# Side-chain replacements in a nanobody against a DUF2283 protein

The target was a DUF2283 domain-containing protein from Gemmatimonadaceae, possibly a single domain of it: MKWTYDPSVDALMITLLPGKRSKRAEELRPGLICDFDAAGHPISIEILEASSHLPLKNLERLPLPGVMLTLLEASRRAGLDPATLRQQIHNKRLRATKRRREWWVDPSALQDYLDSRAPQGRRNGRKNSARRPVTY

The starting binder was a nanobody, numbered here sequentially along its chain: QVQLVESGGGLVQPGGSLRLSCAASGFTLNDYSMYWVRQAPGKGPEWLSHMAKGSDFTKYTDSVKGRFTISRDNAKNTLYLQMNSLKPDDTAVYYCVALNYDDGPQRYWGQGTQVTVSS

Modelled complex:
Amino acid sequence: MKWTYDPSVDALMITLLPGKRSKRAEELRPGLICDFDAAGHPISIEILEASSHLPLKNLERLPLPGVMLTLLEASRRAGLDPATLRQQIHNKRLRATKRRREWWVDPSALQDYLDSRAPQGRRNGRKNSARRPVTY
Amino acid sequence: QVQLVESGGGLVQPGGSLRLSCAASGFTLNDYSMYWVRQAPGKGPEWLSHMAKGSDFTKYTDSVKGRFTISRDNAKNTLYLQMNSLKPDDTAVYYCVALNYDDGPQRYWGQGTQVTVSS
Repeated sequence: MKWTYDPSVDALMITLLPGKRSKRAEELRPGLICDFDAAGHPISIEILEASSHLPLKNLERLPLPGVMLTLLEASRRAGLDPATLRQQIHNKRLRATKRRREWWVDPSALQDYLDSRAPQGRRNGRKNSARRPVTY
Repeated sequence: QVQLVESGGGLVQPGGSLRLSCAASGFTLNDYSMYWVRQAPGKGPEWLSHMAKGSDFTKYTDSVKGRFTISRDNAKNTLYLQMNSLKPDDTAVYYCVALNYDDGPQRYWGQGTQVTVSS
């Protein structure tokens, strides 16, 4: 059984049976969605607006969904200074989630930022500074 | 390549309507829990609407209930947000989000589309 919390959508996910495909979903209680496979087995539970039901401090202890990057990891991947990325988060050009006093960046948000920023690295005989992440 | 691309944003007067699209490639939308989220200037992300994976179950936050409608076209692999009776407070960048935790957490965001509601 695996638990994750995504603060950007305020959703708690509980995986009951990994590797099973959802065939239907049912709201068992307001904001509590259970997914079922074709055989009718419950495979996952999603709790919407989770911070209205559970203390935020307890939710913030749970793993983030997916492969979230710390600001340092995002800076290494982008070839940019962490302070530069922090400024772009402040300027709303890079989407990120703050958790336990740290910024966490989705790899797709980082790629969207890199694809949209003005090129700076084009000079005579110099390589582009743009990087593309490997897809998962 | 996995990708979500939002479109359909723009400038609209109060009381107007917009339809946002979120086209997915590299994965099947119906296998993912889908969300619409917005981020207004100076604010954190705000969850708006949810569509469950593998079904037509939908849910809305109170501030958009009755005005916004989420839908999915599986043949086009596209999620929609129909936004009616728009207010200045709806001004934000709108994102679609895809989540699936079954075989290890996977989470995708689109690049966002700007919606501006102003006289």

The site on the target took in strands (including A11, M13, A25 to E27, I33, E46 and L48), loops (including V9, P30 and P65 to V67) and helices (including R77 and P107). All structures were modeled, and every effect on binding is a prediction drawn from them rather than a measurement. Each variant was built on, and compared with, the baseline, the best design up to that point. The starting nanobody could not be placed on the target with confidence.

(1) The Y35->V variant probably bound less strongly, according to the prediction. A small branched side chain replaced an aromatic ring in CDR1. Neither design had a reliable pose, so no contact could explain the difference.

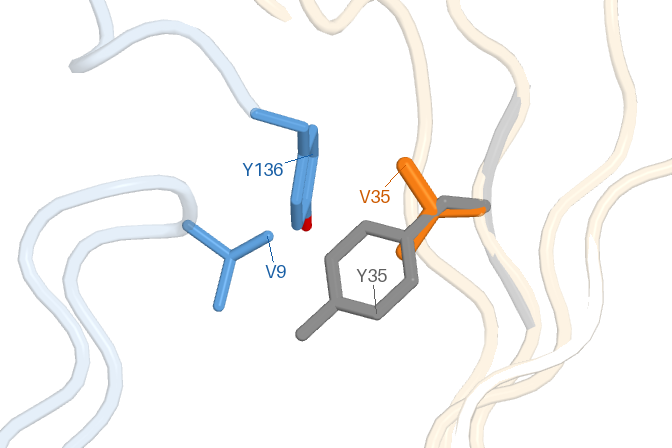
Y35->V near target V9 and Y136, with the old binder laid onto the new pose, the old side chain gray, the new one orange and target residues blue. Each close-up shows one of several predicted models, with close polar atoms joined by dashes; a bond that most other predictions lack is treated as absent in the text.

(2) It seemed from the modeling that the variant with Y35->P in CDR1 and D102->E in CDR3 bound less strongly than the baseline. Proline restricts the backbone, while glutamate only lengthens an acidic side chain. The pose stayed uncertain, and the two effects could not be separated.

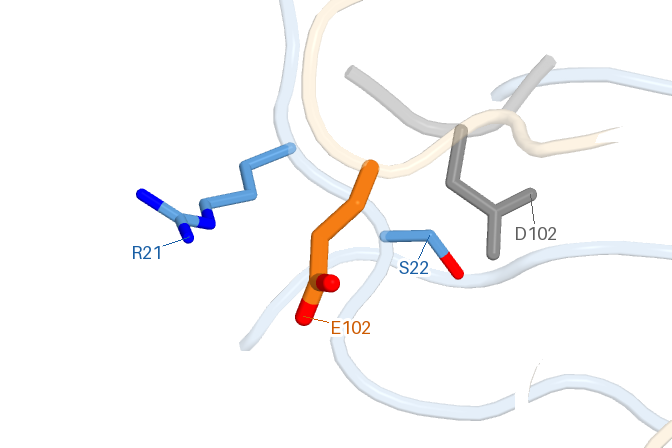
D102->E near target R21 and S22, with the old binder laid onto the new pose.

(3) Consider S55->L in CDR2 with L99->G in CDR3, which tended to worsen predicted binding. One loop gained a hydrophobic side chain and the other lost one, with no dependable interface to show which mattered.

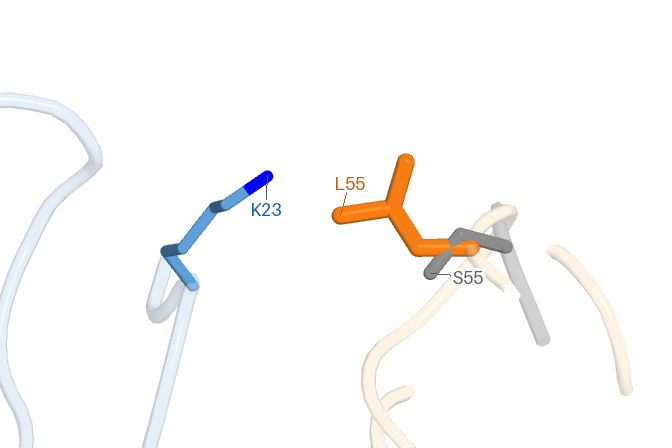
S55->L near target K23, with the old binder laid onto the new pose.

(4) The D31->N variant was predicted to bind about as strongly as the baseline. It removed a CDR1 charge while preserving size, left the pose unresolved and was not kept.

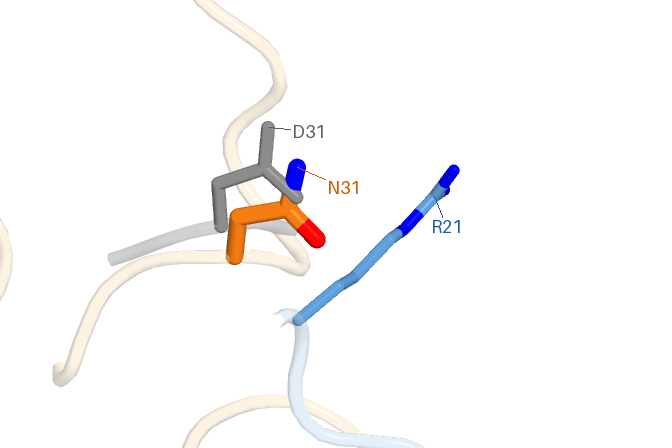
D31->N near target R21.

(5) It seemed that the variant with L99->T and Y101->W had lower computed affinity than the baseline. CDR3 acquired a smaller, more polar residue and a larger ring, but no trustworthy contacts.

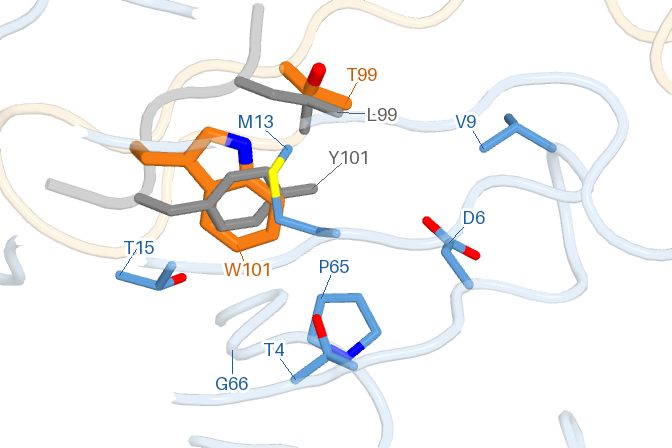
Y101->W and L99->T near target T4, D6, M13 and P65.

(6) Consider Y35->S with Q106->Y, which tended to weaken modeled binding. A ring left CDR1 and another entered CDR3, and the placement remained doubtful. Every variant so far that lacked the ring at binder position 35 had fared worse.

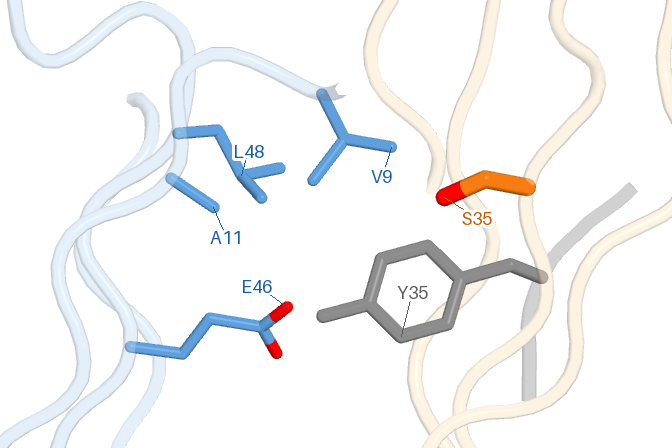
Y35->S near target V9, A11, E46 and L48.

(7) The variant with H50->Q and Y101->I was expected to bind less strongly. Rings in CDR2 and CDR3 gave way to an amide and a branched hydrocarbon. No reliable pose was available to suggest a cause.

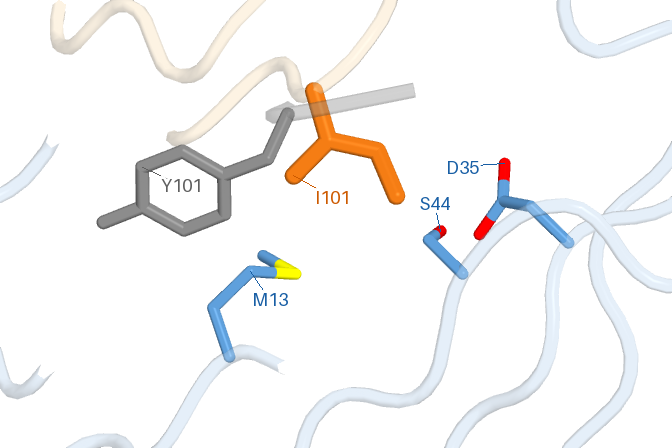
Y101->I near target M13, D35 and S44, with the old binder laid onto the new pose.

(8) It seemed in the models that the variant with K53->T and F57->N bound less strongly than the baseline. CDR2 exchanged a positive charge and a hydrophobic ring for small polar groups, without settling on the target.

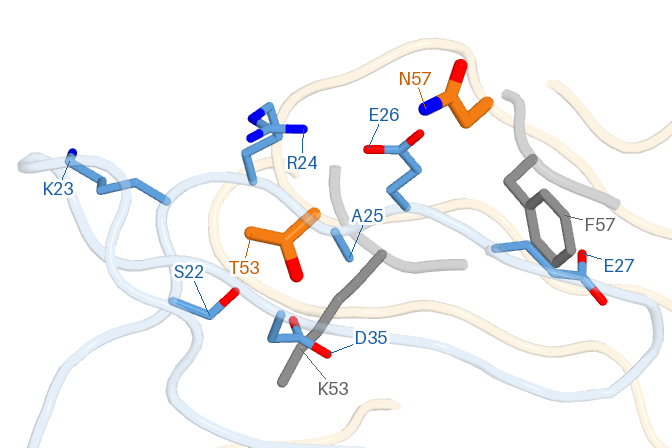
K53->T and F57->N near target S22 to E27 and D35.

(9) Consider K53->L with L99->G, which tended to lower predicted affinity. CDR2 lost a charge and CDR3 gained flexibility, and the pose was again uncertain. Both variants containing binder G99 had fared worse, though neither tested it alone.

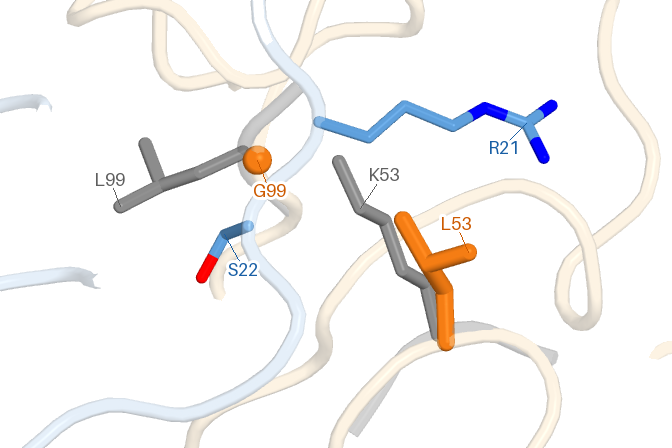
K53->L and L99->G near target R21 and S22, with the old binder laid onto the new pose.

(10) The variant with S33->N in CDR1 and S55->E in CDR2 probably bound less strongly, by the computed comparison. Both serines grew into larger polar residues, one of them charged. No interface was defined well enough to explain the result.

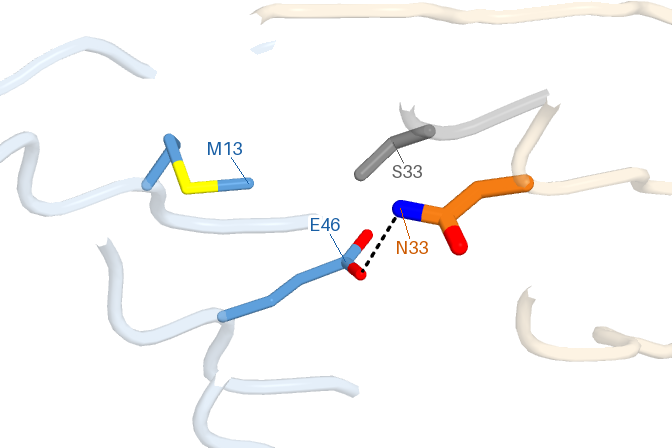
S33->N near target M13 and E46.

(11) It seemed from the prediction that the F57->I variant bound more strongly than the baseline. A confident pose appeared, with the CDR2 isoleucine lying against target strand residues A25, E26 and E27. Glutamates offer nonpolar stems beneath their charged tips, and a compact branched side chain may have fitted them better than a flat ring. This variant became the baseline.

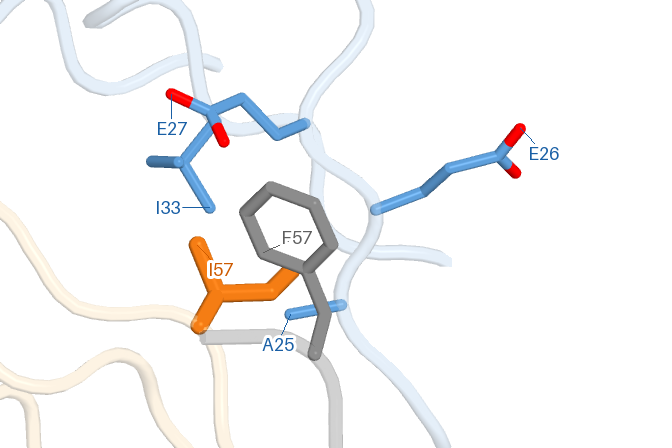
F57->I near target A25, E26, E27 and I33.

(12) Consider R107->Y, which worsened predicted binding greatly. The CDR3 arginine had formed a salt bridge with target D6 and a hydrogen bond to target S8. With tyrosine, the complex no longer had a reliable pose. A rigid, uncharged ring may have been hard to accommodate where a flexible polar chain had lain.

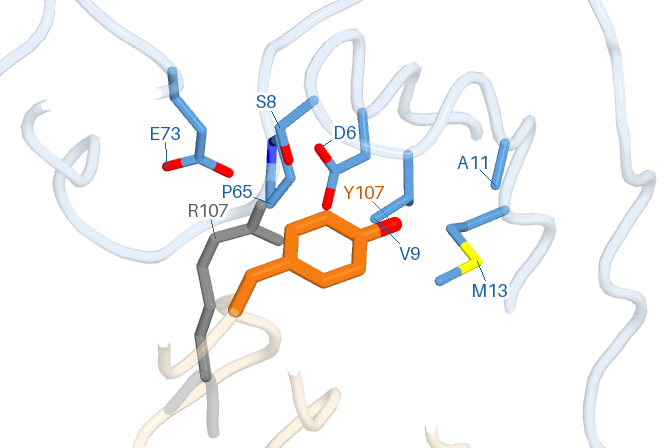
R107->Y near target D6, S8 and P65, with the variant laid onto the earlier design's pose.

(13) The variant with Y35->F and P105->Q was predicted to bind more strongly. Binder Y35 had rested on target V9 and L48 and hydrogen-bonded to E46. Phenylalanine gave up that bond but also reached target A11, a nonpolar setting suited to a plain ring. In CDR3, P105 had only leaned on target G66. Glutamine added a hydrogen bond to target K2 and backbone-to-backbone bonds with G66 and V67, plausibly helped by the backbone NH that proline lacks.

The pose shifted, bringing binder I57 onto target I33 and binder K59 into a salt bridge with target E49, while binder K53 lost its bridge to target D35. Neither replacement could be credited alone, and both entered the baseline.

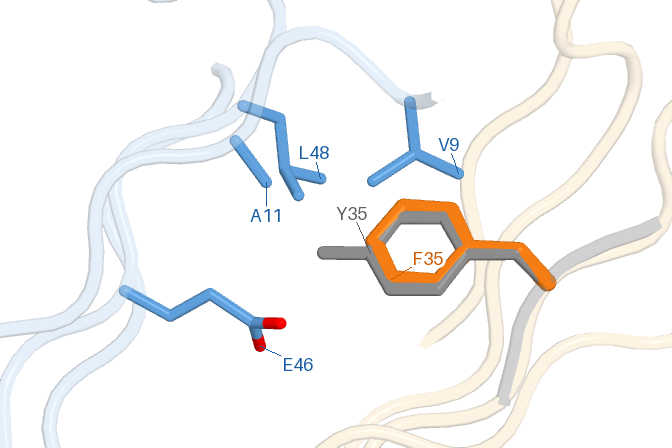
Y35->F near target V9, A11, E46 and L48, with the old binder laid onto the new pose.

(14) It seemed that the variant with D31->L and Y101->L had about the same computed affinity as the baseline. Binder D31 had formed a salt bridge with target R21, which leucine only grazed. Binder L101 kept the tyrosine's contact with target M13 and added E46, but the backbone hydrogen bond to T15 disappeared. New packing, including binder L99 on target M13, may have offset the lost polar bonds. The baseline stood.

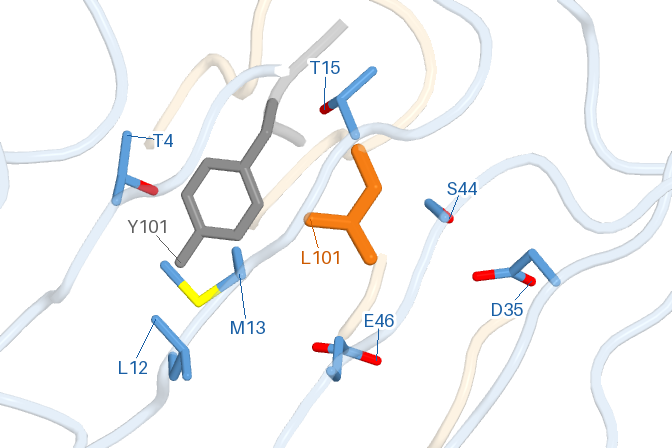
Y101->L near target M13, T15 and E46.

(15) Consider K59->F with Y101->W, which tended to improve modeled binding. In CDR2, phenylalanine gave up the lysine's salt bridge to target E49, retained its packing against G31, L48 and E49, and added P30. In CDR3, tyrosine had touched target M13 and made a backbone bond to T15. Tryptophan lost that bond but spread over target T4, A11, L12, M13, E46 and P65 and hydrogen-bonded to E46. An indole, with its broad face and NH donor, appeared well matched to a nonpolar patch bordered by an acid.

As the pose shifted, binder D103 gained a salt bridge with target K2 and binder D31 lost its bridge to target R21. Both replacements were carried forward. Since W101 had also been part of the unsuccessful variant 5, any benefit from it may have depended on the surrounding residues.

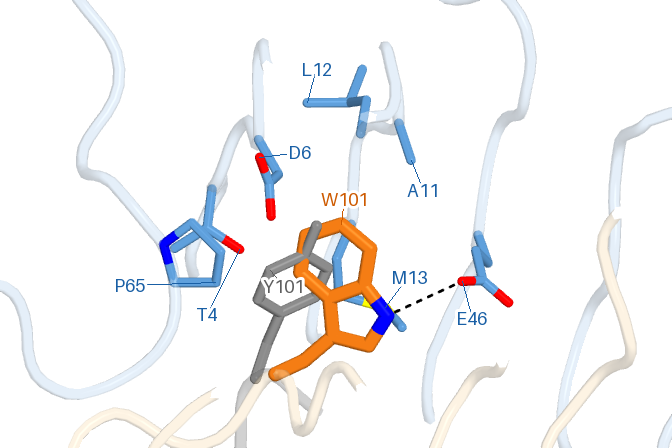
Y101->W near target T4, A11, L12, M13, E46 and P65.

(16) The variant with F35->W and G104->I was expected to bind far less strongly. Binder F35 had sat against target V9, A11 and L48, while G104 in CDR3 had just brushed target V67. With both enlarged, the pose became unreliable. Tryptophan may have crowded the patch, or isoleucine may have denied the loop a conformation open to glycine.

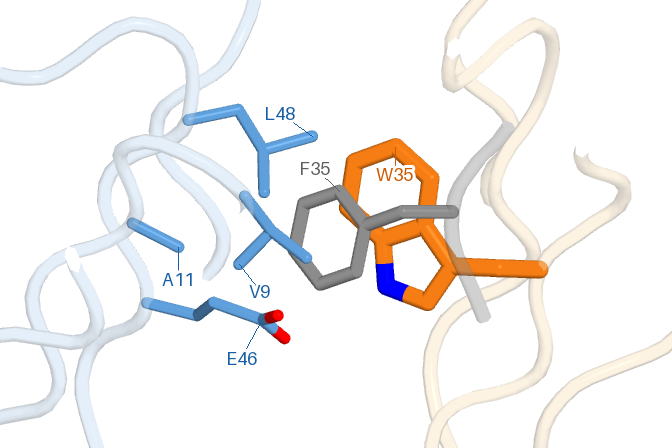
F35->W near target V9, A11, E46 and L48.

(17) It seemed from the models that the Q106->Y variant bound less strongly than the baseline. The glutamine had rested on target P107, whereas tyrosine made only slight contact with target G66. The pose moved, and although binder Q105 gained a hydrogen bond to target T4, other contacts were lost: binder W101 with target T4, binder D103's bridge to target K2, and binder W109 with target R95. The ring apparently could not settle in this version of CDR3.

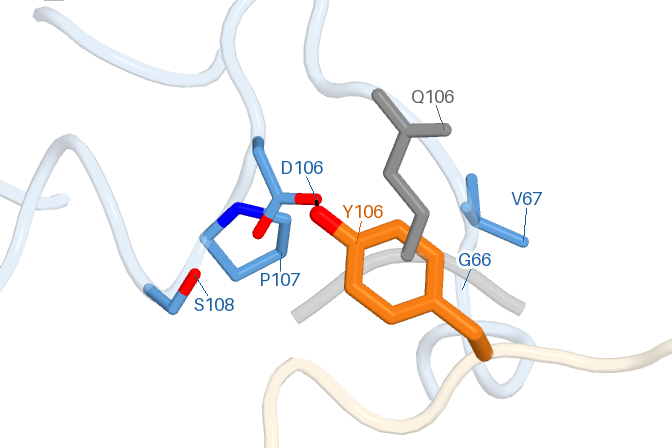
Q106->Y near target G66, V67 and P107.

(18) Consider Q106->Y with R107->N, which tended to improve predicted binding. This time the tyrosine kept the contact with target P107, added V67 and hydrogen-bonded to R77. Binder R107 had bridged to target D6 and D106, bonded to S8 and touched M68. Asparagine instead hydrogen-bonded to the backbone of target P65 and, through its own backbone, to target S108, against which binder Y108 now packed.

Only N107 distinguished this variant from variant 17, so the shorter neighbor presumably allowed the ring to find its place. The arginine's salt bridges were dispensable here, suggesting that lost charge was not the whole explanation for variant 12. Both replacements were kept.

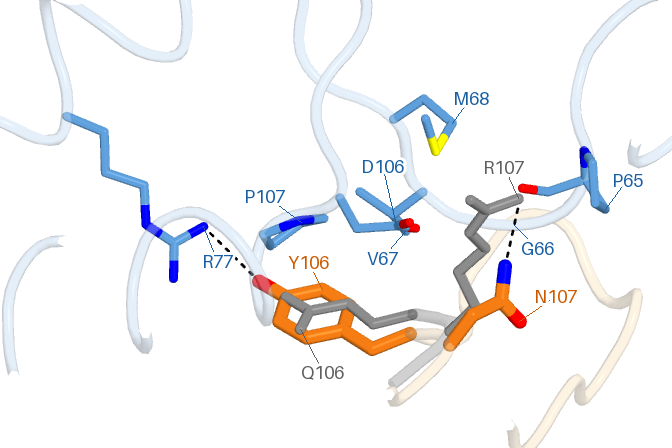
R107->N and Q106->Y near target P65, V67, R77, D106 and P107.

Variant 18 was the best design overall, with a confidently modeled interface and far stronger predicted binding than the start. It carried Y35->F, F57->I, K59->F, Y101->W, P105->Q, Q106->Y and R107->N.

Its sequence was: QVQLVESGGGLVQPGGSLRLSCAASGFTLNDYSMFWVRQAPGKGPEWLSHMAKGSDITFYTDSVKGRFTISRDNAKNTLYLQMNSLKPDDTAVYYCVALNWDDGQYNYWGQGTQVTVSS

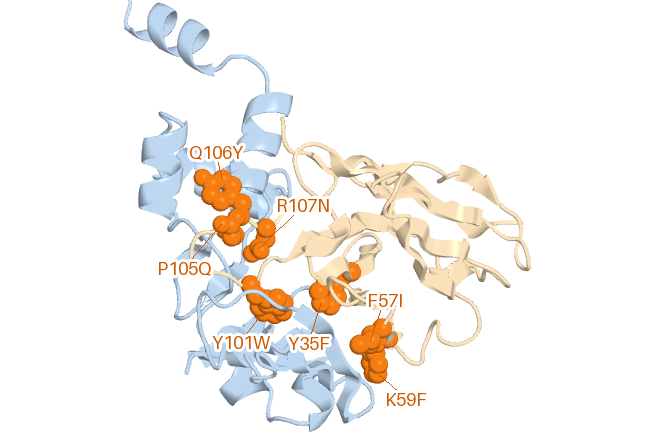
The final complex, with the target pale blue, the binder pale orange and side chains that differ from the start as orange spheres.

The predictions favored hydrophobic side chains fitted to the target's strands and adjoining loops: a branched residue at binder position 57 against target A25 to E27 and I33, phenylalanine at 35 against target V9, A11 and L48, and a ring at 59 against target P30, G31, L48 and E49. Tryptophan at binder position 101 covered the patch around target M13 and joined binder S33 and H50 in hydrogen bonding to target E46. Further along CDR3, the models favored a backbone at 105 able to pair with target V67, and tyrosine at 106 reaching target R77, provided that a small amide sat at 107. Of these replacements, only I57 improved predicted binding as a lone change.

The predictions argued against tyrosine at binder position 107 and against tyrosine at 106 beside R107. Less certainly, because most were tested in pairs, they disfavored small residues at 35, replacing L99, and enlarging 35 and 104 together. Salt bridges were repeatedly surrendered in variants predicted to improve, so the models appeared to favor close packing and well-placed hydrogen bonds over preserving every charge pair.